A phenylalanine sits on a loop of bacterial NADPH azoreductase, its aromatic ring among prolines, leucines and a scattering of charged side chains. That patch of the enzyme is the target site for a helical minibinder of 72 residues.

Target sequence: MNENRIKILAISGSLRSNSSNTALVRAIANLSPKNIEFTIYNGLGDLPHFNPDIDIDDNEPPAVKDLRTQLKEADGVLLCTPEYANGVPGVLKNALDWIVSSGEFVNKPVAVISASPHPLGGEKAHASLLLTLNMVSAEVVEGGTLIIPFINLKLKEGVMDPGTAEDLKSVLHALIQAIRVH

Starting binder: HIRFVKKMTVDEAKRSLDEMQRMLNQGVDEAELEAFMDFVEQGEEKFTDPEAQRRLAAFRRDVEAALRRVRQ

Modelled complex:
């Protein structure tokens, strides 16, 4: 029964408890159809710094093994990232570095959202993340990319701007449809 | 509080003005209008491009009008 449900793993690239990106991922979970198993990854801060010397088959760090297991079991992934210093947050890039050798992103349907207080919504982090996802052979789905400028104005105290909610529903729908035909 | 202008190219500023205009047309509160005014003030100091200056001046007028309505 549960093995036939679509499983989406969502990852916020921010460790901040009051992050707009974390709040956004939670809001997307609430928009998700009830027949979707939507899980928010909570291990980003527990990952050791990537070091190829300790990336050893069947003996990877436990936090890395957990990430790889959750990615492997997910039918699709939704990434939501802020922009730190014109780039992808170091903790998020570190997670992706651990997945290069193991390949859980290969042909994985992925949606990519950047959200930032910046007037350009983190477009540089967004573009950089797409390059990394292409390198690891992820399937960034058509209609599954979104840049959200001025996030502090569009998501206030848990209340989301209606236009932003519509855009998020569209991205989520595109991801779900891509998973279904995959 | 938008303080990103010091590191923007002129093209980035123009795209930012497009987004802020869309938000303004949909309706914004006073705090948002004040953030838009901060952007305009910084942009007017930084950019010499004539089109950018014309667009900043036009947007300033729209934001100032909206501020007057909210503060009545």
């Amino acid at each position: 029964m549960n093995e036939n449900r679509i499983k989406i793993l969502a990852i916020s690239g921010s460790l901040r408890s009051n992050s707009s990106n974390t709040a956004l991922v939670r809001a997307i979970a609430n928009l998700s159809p009830k027949n979707i198993e939507f899980t928010i990854y909570n291990g980003l801060g527990d990952l050791p710094h990537f070091n190829p010397d300790i990336d050893i088959d069947d003996n990877e760090p436990p936090a890395v093994k957990d990430l790889r297991t959750q990615l492997k079991e997910a039918d699709g992934v939704l990434l939501c990232t802020p922009e730190y210093a014109n780039g992808v947050p170091g903790v998020l890039k570190n997670a992706l570095d651990w997945i290069v050798s193991s390949g859980e992103f290969v042909n994985k349907p992925v949606a990519v959202i950047s959200a930032s207080p910046h007037p350009l919504g983190g477009e540089k982090a967004h573009a950089s993340l797409l390059l990394t996802l292409n390198m690891v052979s992820a399937e960034v789905v058509e209609g599954g990319t979104l840049i959200i400028p001025f996030i502090n104005l569009k998501l206030k105290e848990g209340v989301m701007d209606p236009g932003t909610a519509e855009d998020l529903k569209s991205v989520l729908h595109a991801l779900i449809q891509a998973i279904r035909v995959h | 509080h938008i303080r990103f202008v010091k590191k923007m190219t002129v093209d980035e500023a123009k795209r930012s003005l497009d987004e802020m205009q869309r938000m303004l047309n949909q309706g914004v509160d006073e705090a948002e209008l004040e953030a838009f005014m901060d952007f305009v003030e910084q942009g007017e100091e930084k950019f010499t491009d004539p089109e950018a200056q014309r667009r900043l001046a036009a947007f300033r007028r729209d934001v100032e009008a909206a501020l007057r309505r909210v503060r009545q």

The phenylalanine is the target's F150, with L153, K154 and K156 just beyond it. A second stretch of the target runs through a loop, P117 to L120, into a helix bearing E123 and K124.

Every structure and outcome here is computed, and none has been confirmed by experiment. Each trial alters the best design so far, called the parent, and is compared with it. The first parent is the starting binder, which has no reliably predicted position on the target.

## Trial 1: E12D

E12D, in the binder's first helix, leaves predicted binding essentially unchanged. Aspartate keeps the negative charge on a shorter side chain and forms a salt bridge with the target's K124. That contact brings no clear advantage, so the parent keeps E12.

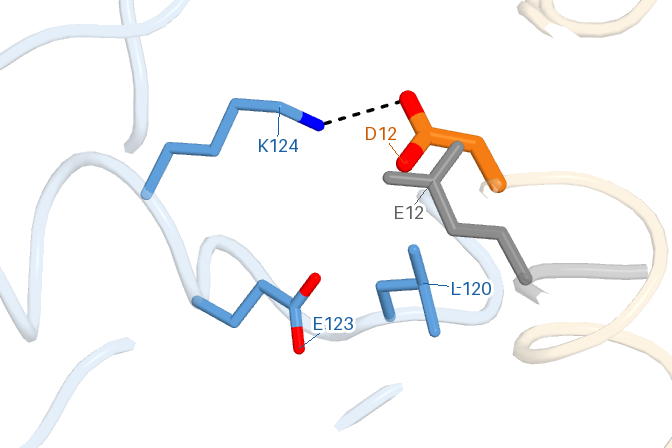
E12D is shown with the old side chain in gray, the new one in orange, and target residues L120, E123 and K124 in blue. In every panel, a dashed line is a polar contact in that particular model; the description keeps to bonds found in a majority of the models.

## Trial 2: F4Y

With F4Y, predicted binding is reduced. The change adds a polar hydroxyl to a ring in the binder's opening loop. Neither version settles convincingly on the target, so contacts cannot explain the loss. F4 stays.

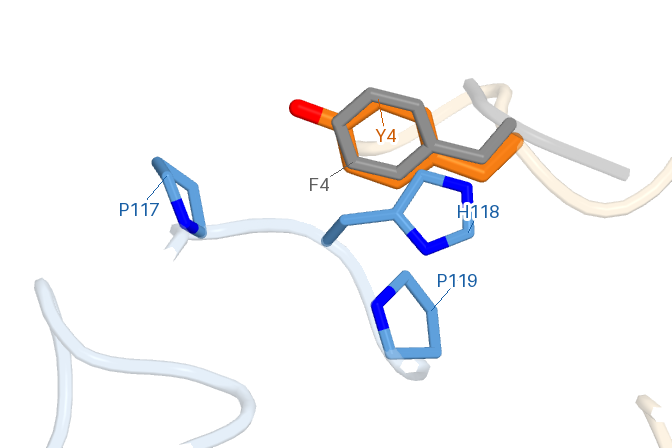
F4Y appears beside target residues P117, H118 and P119.

## Trial 3: E12A

E12A reduces predicted binding and is set aside. Alanine removes the charge and most of the side chain. The lost charge may be responsible, though there is no dependable structure to check that against.

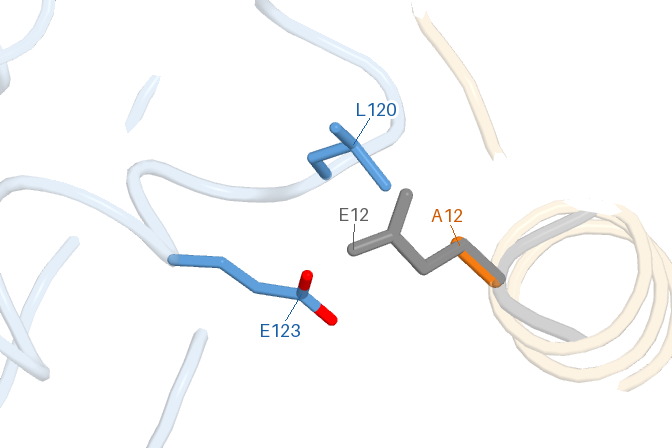
E12A is drawn near target residues L120 and E123, with the old binder laid onto the new pose.

## Trial 4: E19N, E32R and F39M

Together, E19N, E32R and F39M reduce predicted binding. The first helix loses an acid, while the second reverses a charge and trades a ring for a flexible chain. The binder's placement remains uncertain and no single change can be blamed. All three are dropped.

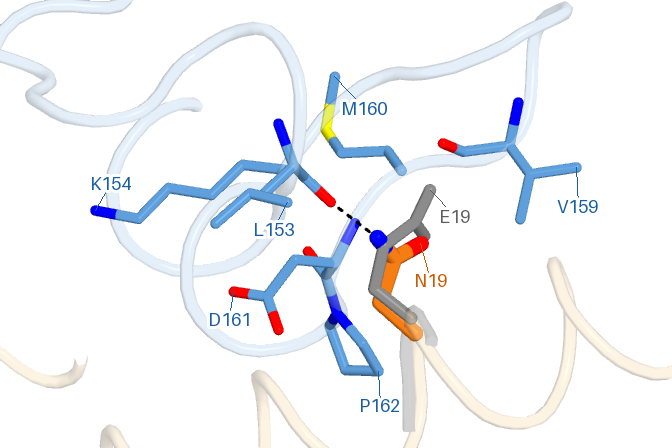
E19N is shown with target residues including L153, K154 and D161, the old binder overlaid on the new pose.

## Trial 5: S16D

Predicted binding is reduced by S16D, which replaces a small, neutral residue in the first helix with a charged one. Neither design yields trustworthy contacts, and the serine stays.

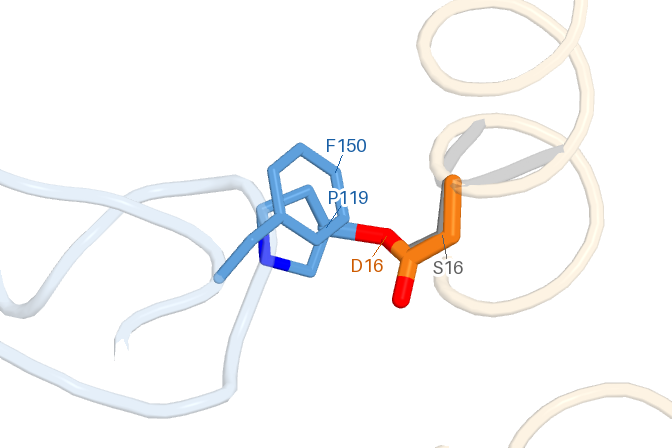
S16D appears with target residues P119 and F150, the old binder superimposed on the new pose.

## Trial 6: E32Q

After E32Q, predicted binding is about the same. Glutamine removes a charge from the second helix but remains polar and similar in size. The binder still lacks a well-defined position, and the change is not kept.

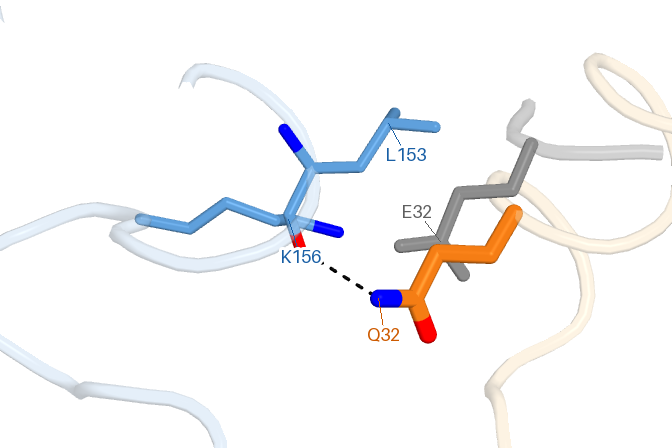
E32Q is drawn alongside target residues L153 and K156.

## Trial 7: F4S, R15Y and M20R

The combination of F4S, R15Y and M20R reduces predicted binding. Two hydrophobic side chains become polar or charged, and an arginine becomes aromatic. Their effects cannot be separated, and there are no reliable contacts to consult. The parent stands.

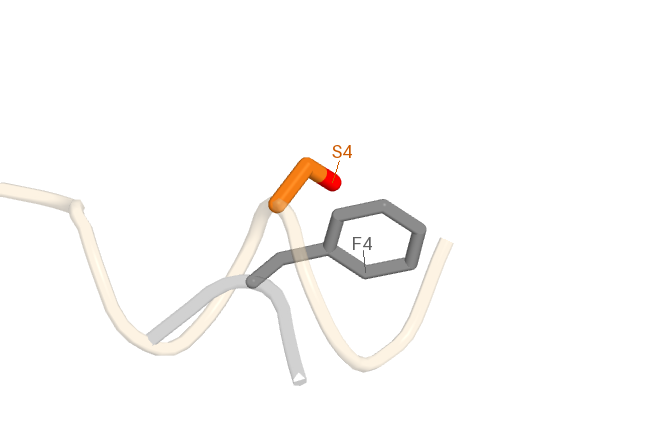
F4S is shown with the old binder laid onto the new pose and no target residue close enough to draw.

## Trial 8: R3N

R3N improves predicted binding and is carried forward. The binder now takes a well-defined position, yet its N3 makes no consistent contact with the target. Replacing the long, positive arginine may therefore help indirectly, perhaps by altering how the opening loop lies.

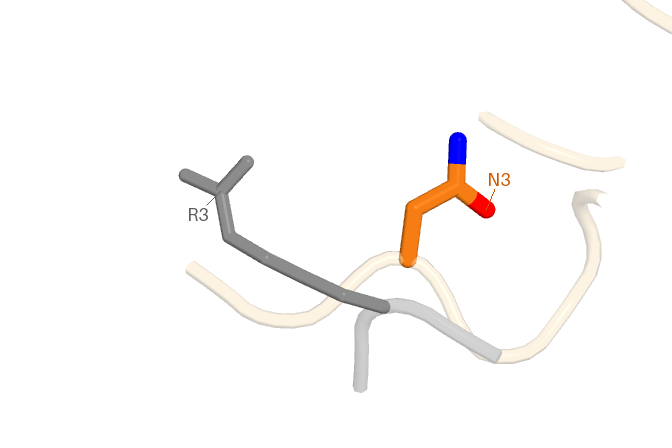
R3N appears with no target residue near enough to be drawn.

## Trial 9: E12Q

With E12Q, predicted binding is reduced. The parent's E12 rests against the target's L120 and forms a salt bridge with its K124, despite the like charge of target E123 nearby. With glutamine, the binder's placement becomes uncertain again.

Glutamine has nearly the shape of glutamate, so charge is the likely difference. That reading also fits the loss with alanine and the tolerance of aspartate. E12 stays.

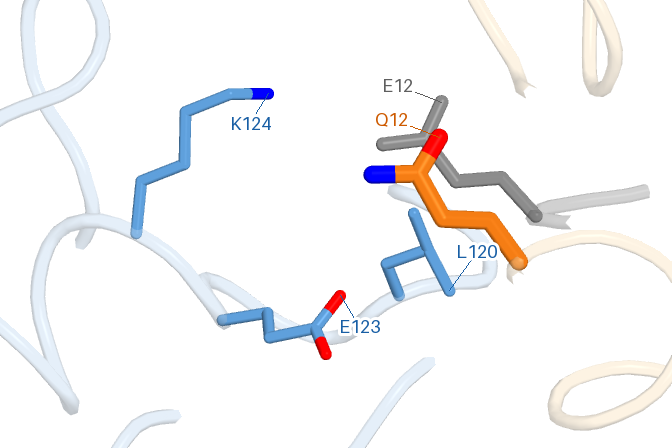
E12Q is shown beside target residues L120, E123 and K124.

## Trial 10: E32G

Predicted binding is greatly improved by E32G, which joins the parent. The binder's E32 lies against the target's L153, whereas glycine only grazes it. Hydrophobic contacts form elsewhere: binder M23 meets target L153, and binder F36 meets target F150.

A plausible reading is that a long polar side chain suits this greasy patch poorly, and removing it lets other residues close in. The glutamine of trial 6, though tried on a different parent, is still long and polar.

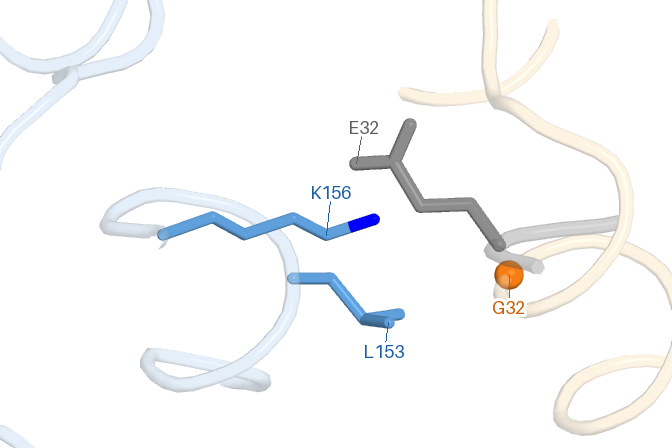
E32G appears with target residues L153 and K156.

## Trial 11: M8L, Q26Y and D29Q

Made together, M8L, Q26Y and D29Q sharply reduce predicted binding. Binder M8 contacts the target's P119 and L120, while leucine keeps only L120. Binder position 26 trades a glancing contact with target D161 for packing against target G163. At binder position 29, a salt bridge to the target's K156 fades to a light touch.

The lost charge pair and thinner packing could both matter, as could the bulky tyrosine, but nothing isolates them. None is kept.

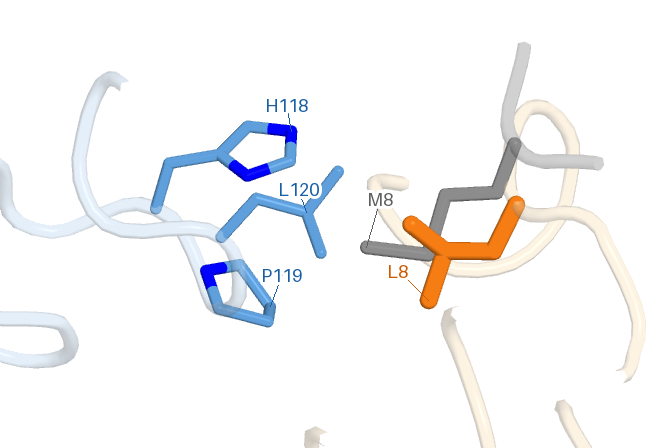
M8L is drawn with target residues H118, P119 and L120.

## Trial 12: D29E

D29E reduces predicted binding. From the loop between the binder's first two helices, either acid forms a salt bridge with the target's K156, so the contacts do not explain the difference. The parent retains the shorter aspartate.

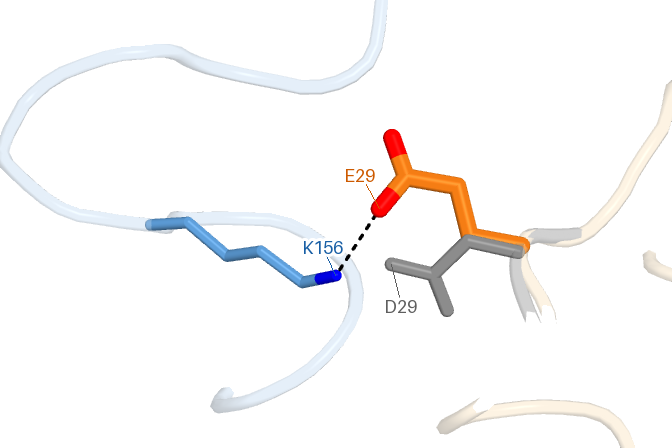
D29E is shown next to the target's K156.

## Trial 13: S16M

With S16M, predicted binding is strongly reduced. The binder's serine just brushes the target's P119 and L120, and with methionine the complex no longer has a dependable arrangement.

A hydrophobic residue might seem a natural partner for proline and leucine, but there may be too little room. Aspartate and methionine are both larger than serine, and both fare worse. S16 stays.

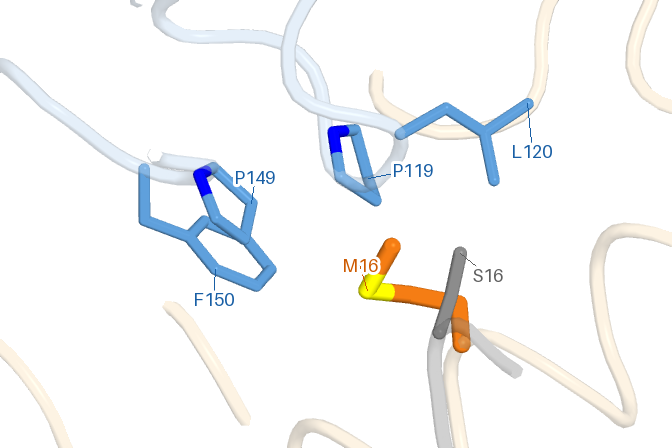
S16M appears among target residues P119, L120, P149 and F150.

## Trial 14: G32F

G32F improves predicted binding and becomes part of the parent. Where glycine scarcely reaches the target's L153, the new ring lies against its F150, L153 and K154. The interface shifts too: binder S16 settles onto target P119 as binder M8 leaves it, and binder E19 loses its packing with target F150 and its salt bridge to target K154.

The added nonpolar contact seems to outweigh those losses. Since a large ring fits here, glutamate's drawback is probably polarity more than size.

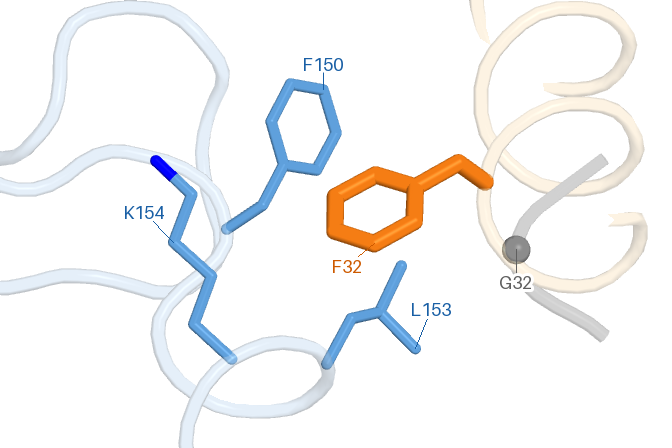
G32F is shown with target residues F150, L153 and K154.

## Trial 15: E12D

On this parent, E12D again leaves predicted binding effectively unchanged. Both acids contact the target's L120, sit near its E123 and pair with its K124. Elsewhere, binder A35 gains contact with target F150 while binder E19 loses contact with target P149. The change is not adopted.

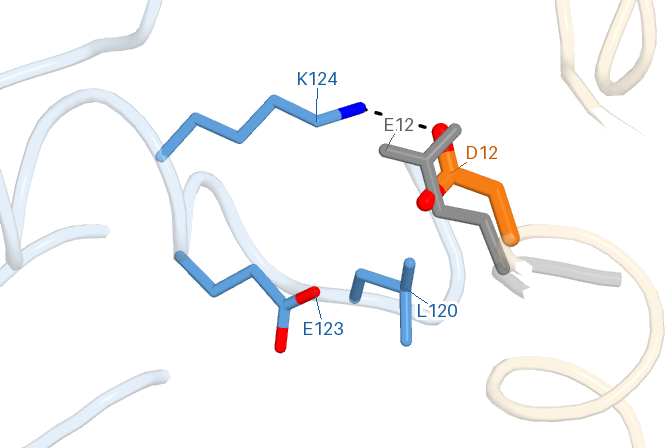
E12D is drawn beside target residues L120, E123 and K124.

## Trial 16: K7G, E12D and A52V

Predicted binding is improved when K7G, E12D and A52V come together, and all three are kept. Binder K7 has no consistent partner, while glycine lightly touches the target's N86. Binder D12 holds the salt bridge to target K124 but loses the packing against target L120. Position 52, in the binder's third helix, makes no steady contact either way.

The binder's N3 also gains a backbone hydrogen bond to the target's H118, possibly because glycine frees the loop. E12D alone makes little difference, which points to the other changes or to the combination, but no single change can take the credit.

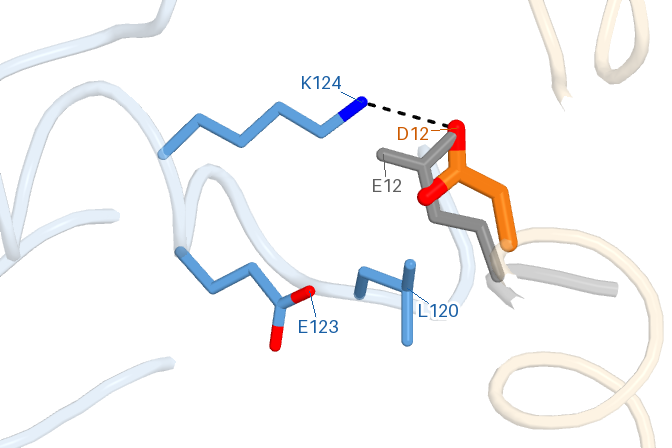
E12D appears alongside target residues L120, E123 and K124.

## What the target wants

The best design is the variant from trial 16, which differs from the start by R3N, K7G, E12D, E32F and A52V. Its predicted binding is greatly improved over the starting binder's, and its interface is modelled with confidence.

Final binder: HINFVKGMTVDDAKRSLDEMQRMLNQGVDEAFLEAFMDFVEQGEEKFTDPEVQRRLAAFRRDVEAALRRVRQ

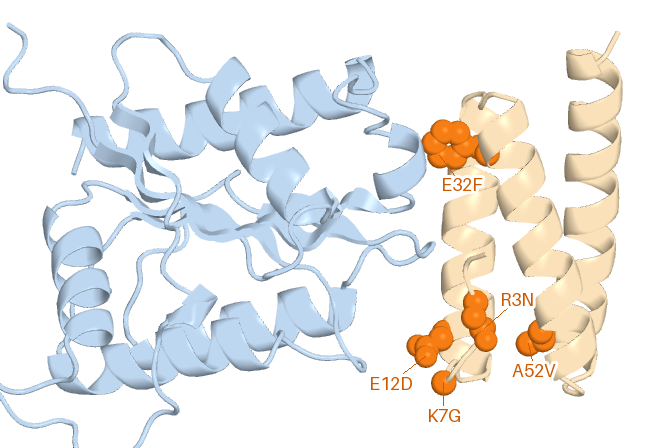
The whole complex shows the target in pale blue and the binder in pale orange, with side chains that differ from the start as orange spheres.

The predictions favor a hydrophobic cradle for the target's F150, built from binder F4, M20, M23, F32 and F36. Position 32 has the most direct support: phenylalanine does best, glycine comes next, and long polar side chains trail. Binder F4, S16, M20 and F39 cover the target's P119, and position 16 appears to need a small residue. Binder M23 and F36 are never varied, and M20 and F39 only in combinations, so their roles rest mainly on modelled contacts.

The binder's opening loop extends the interface. Its I2 lies against target P117 and H118, while its F4 and a backbone hydrogen bond at N3 also engage H118. Binder E19 rests on target P149.

Around this core, the predictions favor complementary charges. Binder position 12 calls for an acid of either length to face target K124, and binder R15 pairs with target E123 while leaning on target L120. On the binder, the predictions argue against neutralizing position 12, enlarging S16, adding a hydroxyl to F4, lengthening D29, or restoring arginine at position 3 or glutamate at position 32.